An exposed β-strand offers a binder backbone hydrogen bonds, but water satisfies those groups too, so a partner must also fit the side chains around them. On Rv0028, an uncharacterized protein from Mycobacterium tuberculosis, such a strand lay beside helices bearing both hydrophobic and charged residues. All structures and outcomes here were computed predictions, and real binding may differ.

The target sequence was: TDANPAFDTVHPSGHILVRSCRGGYMHSVSLSEAAMETDAETLAEAILLTADVSCLKALLEVRNEIVAAGHTPSAQVPTTDDLNVAIEKLLAHQLRRRNR

The starting nanobody was: EVQLVESGGGVVQPGGSLRLSCAASGFTISLHSMYWYRQAAGIERELIASIKTDGRTKYVDSVKGRFTISRDNSENTMYLQMNSLRAEDTGLYYCAKYVDVDDGGTGRSIIYLYWGQGTLVTVSS

Co-folded model of the target and the binder:
């Protein structure tokens, strides 16, 4: 039976987990209670940054499969450099408490 | 097994200096980007400094010019030299590394930030 692929990324706060499927599609977003105390703009930003990493990791698995099959990935398939850039943005992000 | 152990925290007067250490085991520190975070009471952890595998460093504006991140690869240890300390620098300081746990290509991975237990820095008048 084939494995059920999952590409998870946890926001540095520990309060947000995004799972992507093979092909880079978002499967789910999991939020802790502390994440729900974050203002909406900051929370949305955190989810998008976390999802970006999760999605890119999933797409890198596709890239690896193409190479393992003996083919050259197209230029549109993400690279490790793309993932590293997304990770740096995510690591600098900080949740902020909801104002007033 | 990866471990990060922070030390060197303490109580210091404003304007003073401290040097924090992050002893790493279970991996080679020079092969990974490494990070310092801090956490003040009532605030989520914030990234304050990073050092990449090639030695390039970055700092948040609030510490730039006052803090210096470095590493000693022969000791497998990272440092944070903190000068001109201010009351707002009070908090728990963590060293951290990004972790990518990939189960050998079966299509499962998890990416998360791993950090130690922290060392307390108190800057009091």
């Amino acid at each position: 039976t084939d494995a059920n692929p999952a590409f998870d990324t946890v926001h540095p706060s520990g309060h947000i987990l995004v799972r992507s499927c093979r092909g880079g599609y978002m499967h789910s977003v999991s939020l802790s209670e502390a994440a729900m105390e974050t203002d909406a703009e900051t929370l949305a930003e955190a989810i998008l940054l976390t999802a970006d990493v999760s999605c890119l990791k999933a797409l890198l698995e596709v890239r690896n499969e193409i190479v393992a099959a003996g083919h050259t990935p197209s230029a549109q398939v993400p690279t490790t450099d793309d993932l590293n850039v997304a990770i740096e943005k995510l690591l600098a992000h900080q949740l902020r408490r909801r104002n007033r | 097994e990866v471990q990060l152990v922070e030390s060197g925290g303490g109580v210091v007067q404003p304007g003073g200096s401290l040097r924090l250490s992050c002893a790493a085991s279970g991996f080679t520190i020079s092969l990974h980007s490494m990070y310092w975070y801090r956490q003040a009471a009532g605030i989520e952890r914030e990234l304050i400094a990073s050092i990449k595998t090639d030695g390039r460093t970055k700092y948040v504006d609030s510490v730039k010019g006052r803090f210096t991140i470095s590493r000693d690869n022969s000791e497998n240890t990272m440092y944070l030299q903190m000068n001109s300390l201010r009351a707002e620098d009070t908090g728990l300081y963590y060293c951290a590394k990004y972790v990518d746990v990939d189960d050998g290509g079966t299509g499962r991975s998890i990416i998360y930030l791993y950090w130690g237990q922290g060392t307390l820095v108190t800057v009091s008048s």

With both chains numbered sequentially rather than by an antibody scheme, binder residues 107 to 111, in the CDR3 loop, paired with the target's strand at Ala6, Asp8 and Val10. Other binder side chains met the target's helices around Lys57 and Leu91.

Round 1 made the replacement G105N, at a CDR3 glycine that only grazed target Glu61. Predicted binding was improved, and this design became the incumbent, the basis for further edits. Asn105 formed no lasting contact with the target, so the contacts did not explain the gain.

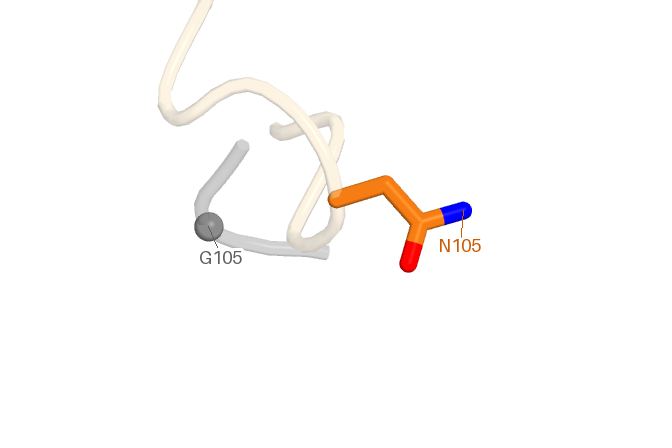
G105N with the old binder overlaid on the new pose, old residue gray and new orange; target residues, blue in other close-ups, are too distant to appear. Throughout, dashed lines are the polar contacts of just the one model drawn; the text goes by what most predictions agree on, which may be fewer bonds.

Round 2 combined Y98E and S109N in CDR3. Tyr98 had rested against target Ile87, while the Ser109 backbone had hydrogen-bonded to target Ala6 and Asp8. The modelled interface deteriorated, and the incumbent stayed. The binder adopted a different pose in which neither new residue held a contact. A carboxylate beside hydrophobic Ile87 was plausibly costly, although the two replacements could not be separated.

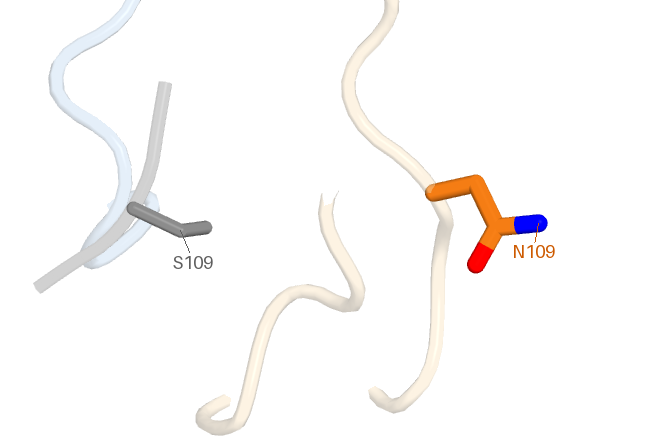
S109N with the old binder overlaid on the new pose and no target residue near enough to draw.

Round 3 tried D102I, S109H and I110V. Binder Asp102 had formed a salt bridge with target Lys57, Ser109 had paired with the strand, and Ile110 had lain across target Asp8 and Val10. The set was predicted to impair binding and was dropped. His109 kept the backbone bonds and reached target Phe7, Lys57 and Glu61, but Ile102 found no partner and Val110 touched only Asp8. Those losses may have outweighed the added packing.

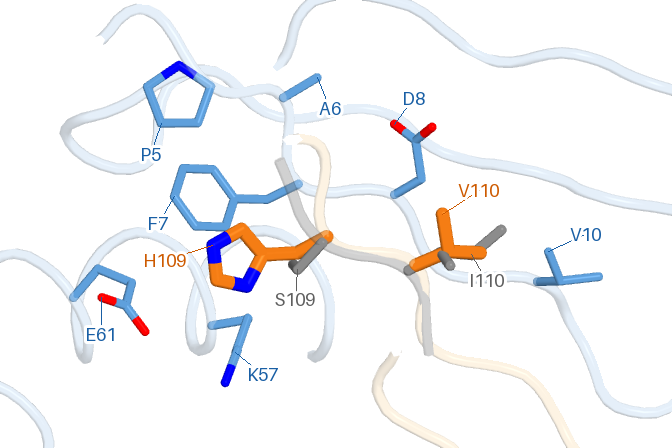
S109H and I110V with target Ala6, Phe7, Asp8, Val10, Lys57 and Glu61.

Round 4 tested I110V alone, shortening the side chain over target Asp8 and Val10. Predicted binding was reduced, so isoleucine remained. Val110 no longer reached Val10, and the salt bridge from binder Lys52 to target Glu88 disappeared, though new hydrogen bonds formed elsewhere. In this background, one extra carbon apparently helped to seat the loop.

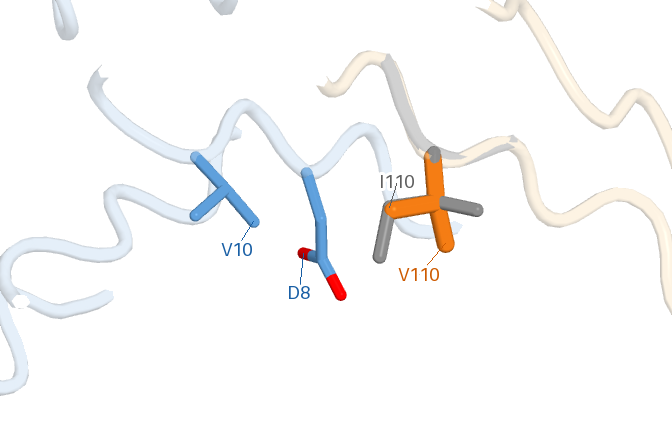
I110V with target Asp8 and Val10.

Round 5 brought together Y98L, S109H and Y112F. Tyr98 had touched target Ile87, Ser109 had bonded to target Ala6 and Asp8, and Tyr112 had covered target Val10. This design was expected to be a much stronger binder and became the incumbent. Leu98 contacted both Ile87 and Leu91 on the target's helix, a natural match between aliphatic side chains. His109 added packing against target Phe7, and Phe112 stayed on Val10. Nearby, binder Arg108 gained a salt bridge to Asp8, while Ile110 lost touch with Val10. Better hydrophobic fit was a likely reason, but no single replacement could take the credit.

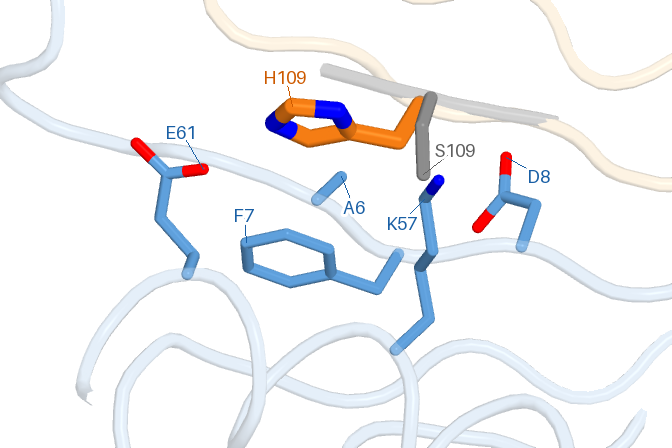
S109H with target Ala6, Phe7, Asp8, Lys57 and Glu61.

Round 6 applied L98E and H109N, changing the leucine on target Ile87 and Leu91 and the strand-paired histidine on target Phe7. The modelled interface deteriorated sharply, and both were discarded. The binder could not be placed reliably, leaving no contacts to interpret. As in round 2, a charge facing the hydrophobic helix surface was a reasonable suspect.

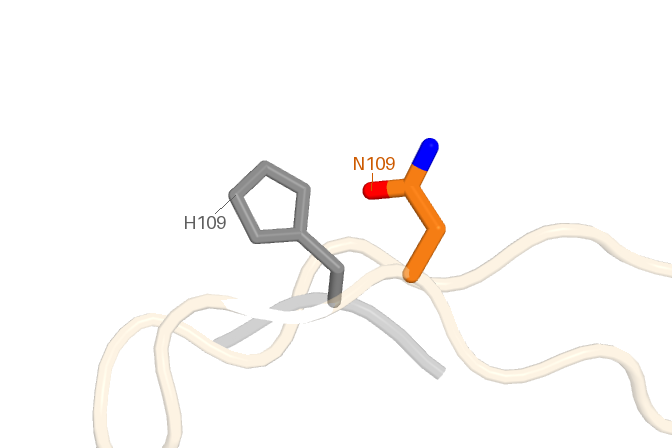
H109N with the old binder superimposed on the new pose and no target residue within drawing range.

Round 7 paired H109N with D102Y. His109 had lain against target Phe7, and Asp102 had bridged to target Lys57. Predicted binding was greatly reduced, and the incumbent held. Again no trustworthy pose emerged. Exchanging the lysine's charged partner for a bulky ring may have been responsible, but this round alone could not show that.

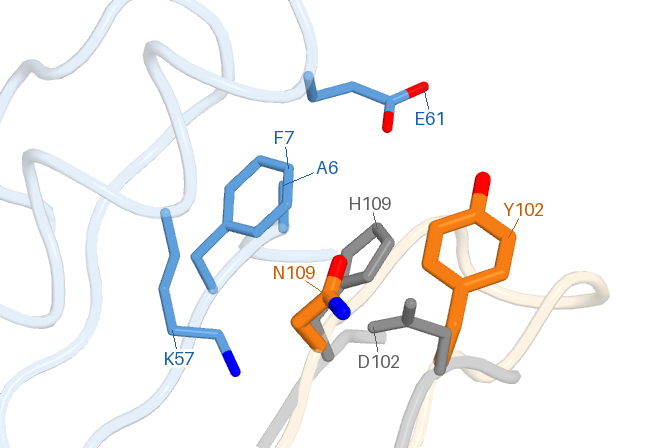
H109N and D102Y with target Ala6, Phe7, Lys57 and Glu61.

Round 8 introduced K52H, I110K and I111M. Lys52, in CDR2, had bridged to target Glu88, Ile110 had touched target Asp8, and Ile111 had paired with the strand while contacting target Thr9 and Lys57. Predicted binding was essentially unchanged, and none was kept. His52 lost the bridge, but binder Arg56 took it up, perhaps compensating. Lys110 still met Asp8, and Met111 preserved the backbone bonds while touching target Lys57 and Ile87, suggesting that another hydrophobic side chain could serve there.

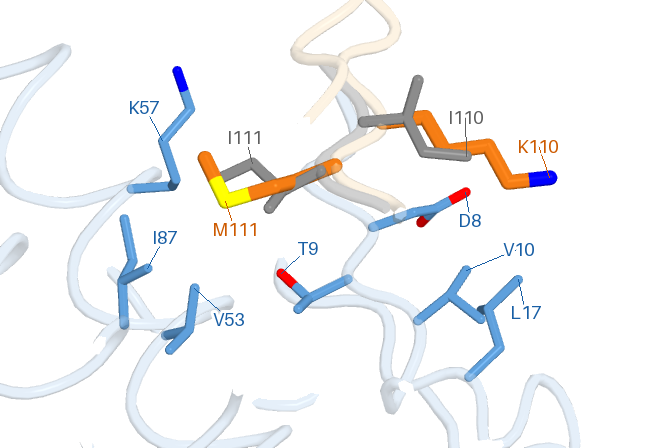
I111M and I110K with target Asp8, Thr9, Val10, Val53, Lys57 and Ile87.

Round 9 made H109N and F112Y, at residues lying against target Phe7 and Val10 respectively. The pair was predicted to improve binding and was carried into a new incumbent. Asn109 retained the strand pairing and the Phe7 contact, and added a hydrogen bond to the backbone of target Ala6. Tyr112 remained on Val10, while binder Leu98 slipped off target Leu91. The extra bond may have helped, although it was not isolated. That asparagine was accepted here cast suspicion on its companions in rounds 2, 6 and 7.

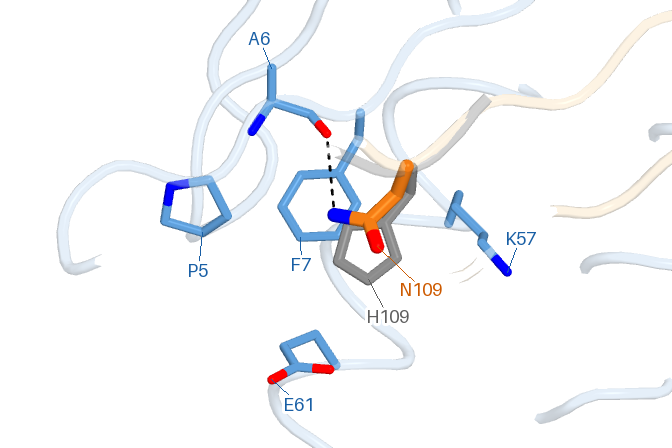
H109N with target Pro5, Ala6, Phe7, Lys57 and Glu61.

Round 10 tested N109H alone, removing the amide that had bonded to target Ala6. The modelled interface was about as good as before, so Asn109 stayed. Histidine kept the backbone pairing and the contact with target Phe7, which implied that the extra bond was worth little. The bridge from binder Asp102 to target Lys57 also vanished, so it appeared dispensable here.

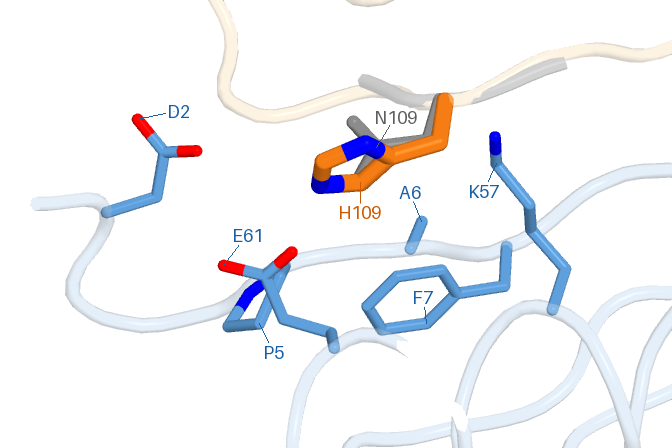
N109H with target Asp2, Pro5, Ala6, Phe7, Lys57 and Glu61.

Round 11 moved to CDR1 with Y35L, where the tyrosine had leaned on target Leu91. The variant was expected to be a far weaker binder and was rejected. It had no dependable pose. Since leucine is also hydrophobic, the ring's reach or flat shape probably mattered, either against the target or in supporting the binder's own structure.

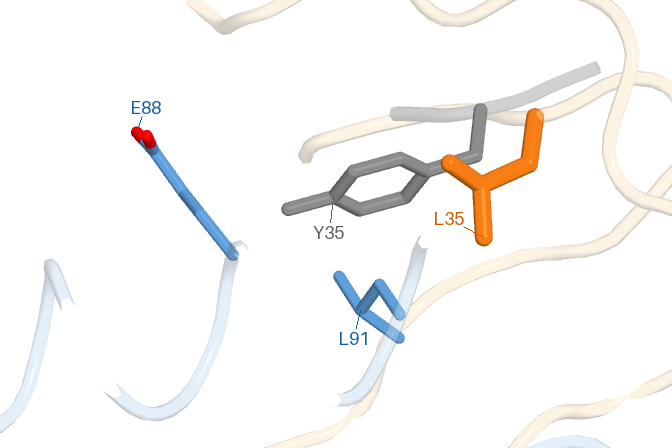
Y35L with target Glu88 and Leu91.

Round 12 combined I111Q and L113Y. Ile111 had nestled among target Thr9, Val53, Lys57 and Leu83, and Leu113 between target Pro12 and Leu91. These replacements were predicted to impair binding severely, and neither was retained. No reliable complex was obtained. A polar amide in a largely hydrophobic recess, an oversized ring beside it, or both could have been the cause.

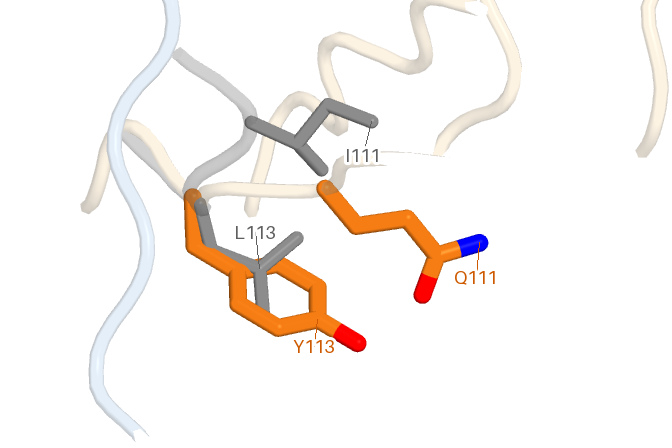
I111Q and L113Y with the old binder overlaid on the new pose and no target residue close enough to show.

Round 13 tried N105D, N109H and I110V. Asn105 had lacked a steady partner, Asn109 had paired with the strand beside target Phe7, and Ile110 had touched target Asp8. Predicted binding stayed about level, leaving the incumbent in place. Asp105 remained free, His109 kept the pairing, and Val110 only brushed Asp8. Valine may have cost less than in round 4 because Ile110 had already lost its contact with target Val10.

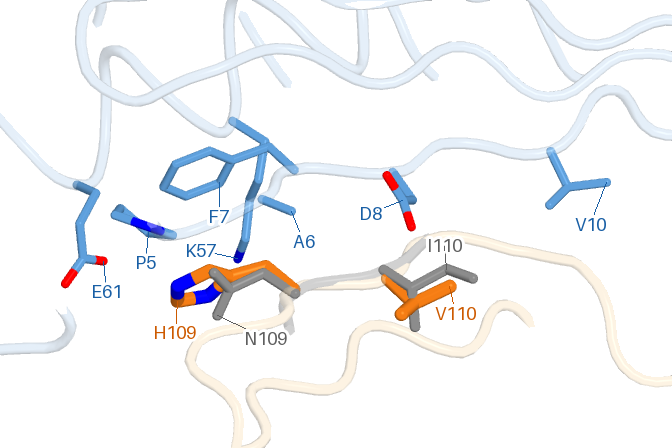
N109H and I110V with target Ala6, Phe7, Asp8, Val10 and Lys57.

Round 14 made G104P and N109Q. Gly104 had skimmed target Thr1 and Asp2, and Asn109 had engaged target Ala6, Phe7 and Asp8. The modelled interface neither improved nor deteriorated appreciably, and the pair was set aside. Pro104 held no contact, while Gln109 preserved the backbone bonds and Phe7 packing, which seemed sufficient at this position. The salt bridges from binder Lys52 and Asp102 were lost without evident net cost.

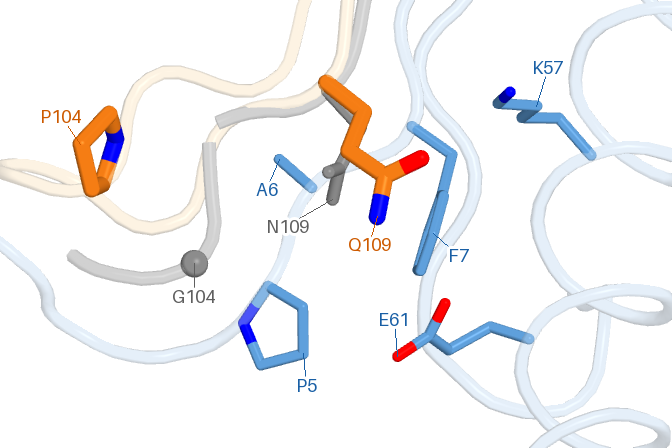
N109Q and G104P with target Pro5, Ala6, Phe7, Lys57 and Glu61.

Round 15 joined G104S, N109H and Y112F, at residues that had met the target's N-terminus, its strand around Phe7, and its Val10 respectively. The design was expected to bind about as well as the incumbent, which stayed. Ser104 had no steady partner, His109 kept the pairing, and Phe112 covered Val10. Undoing both round 9 replacements thus cost little alongside Ser104, a reason for caution in explaining that earlier gain.

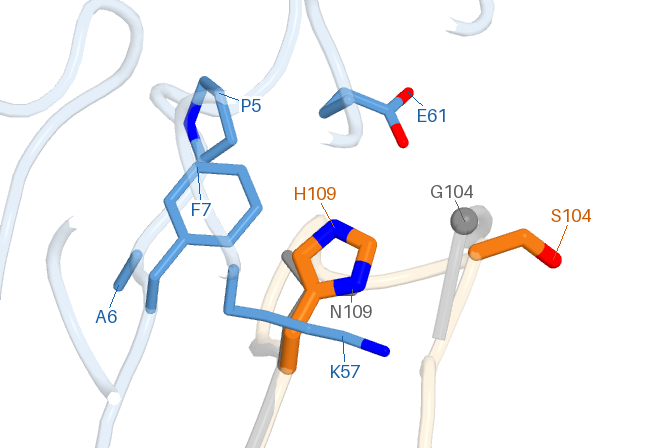
N109H and G104S with target Pro5, Ala6, Phe7, Lys57 and Glu61.

Round 16 tested V101Y, G104S and Y112Q. Val101 had grazed target Lys57, Gly104 had grazed the target's N-terminus, and Tyr112 had rested on target Val10. Predicted binding was much the same, and the set was not adopted. Tyr101 and Ser104 made no persistent contacts, and Gln112 still lay on Val10. An aromatic ring seemed unnecessary there, although gains elsewhere, including binder Leu98 on target Leu91, could have masked a loss.

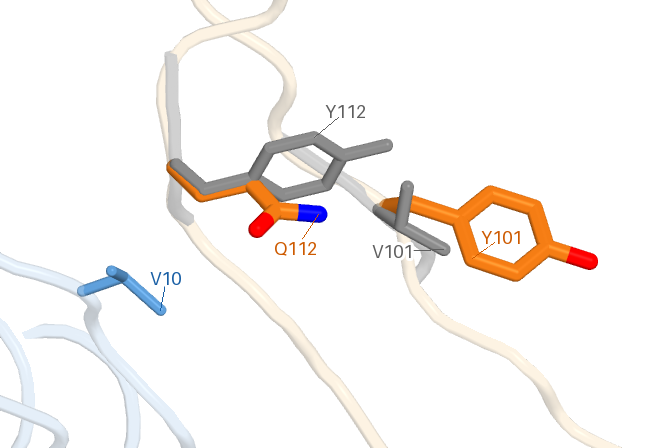
Y112Q and V101Y with target Val10.

The best design overall was the incumbent from round 9, which carried Y98L, G105N and S109N. Its interface was modelled with confidence, and it was expected to be a much stronger binder than the starting nanobody.

Its sequence was: EVQLVESGGGVVQPGGSLRLSCAASGFTISLHSMYWYRQAAGIERELIASIKTDGRTKYVDSVKGRFTISRDNSENTMYLQMNSLRAEDTGLYYCAKLVDVDDGNTGRNIIYLYWGQGTLVTVSS

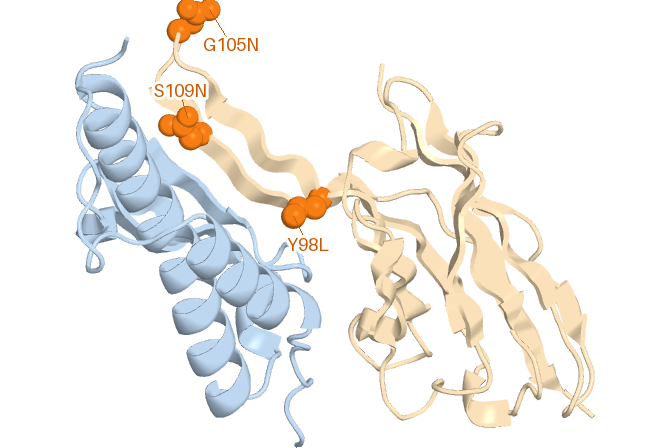
The final complex, with the target pale blue, the binder pale orange and side chains that differ from the start as orange spheres.

Overall, the predictions favored a CDR3 backbone paired with target Ala6, Asp8 and Val10, supported by hydrophobic packing against the helices. They favored binder Tyr35 on target Leu91, leucine at 98 on target Ile87, isoleucine or perhaps methionine at 111, and leucine at 113 between target Pro12 and Leu91. Binder position 109 accepted asparagine, histidine or glutamine, each reaching target Phe7, while 104 and 112 tolerated variety and isoleucine was the safer choice at 110. Binder aspartates near target Lys57 and a basic residue near target Glu88 complemented the site's charges, though individual bridges could be spared. The clearest thing to avoid was trading the Tyr35 ring for leucine. Glutamate at 98, isoleucine or tyrosine at 102, and glutamine at 111 with tyrosine at 113 were also disfavored, on evidence from combined replacements only.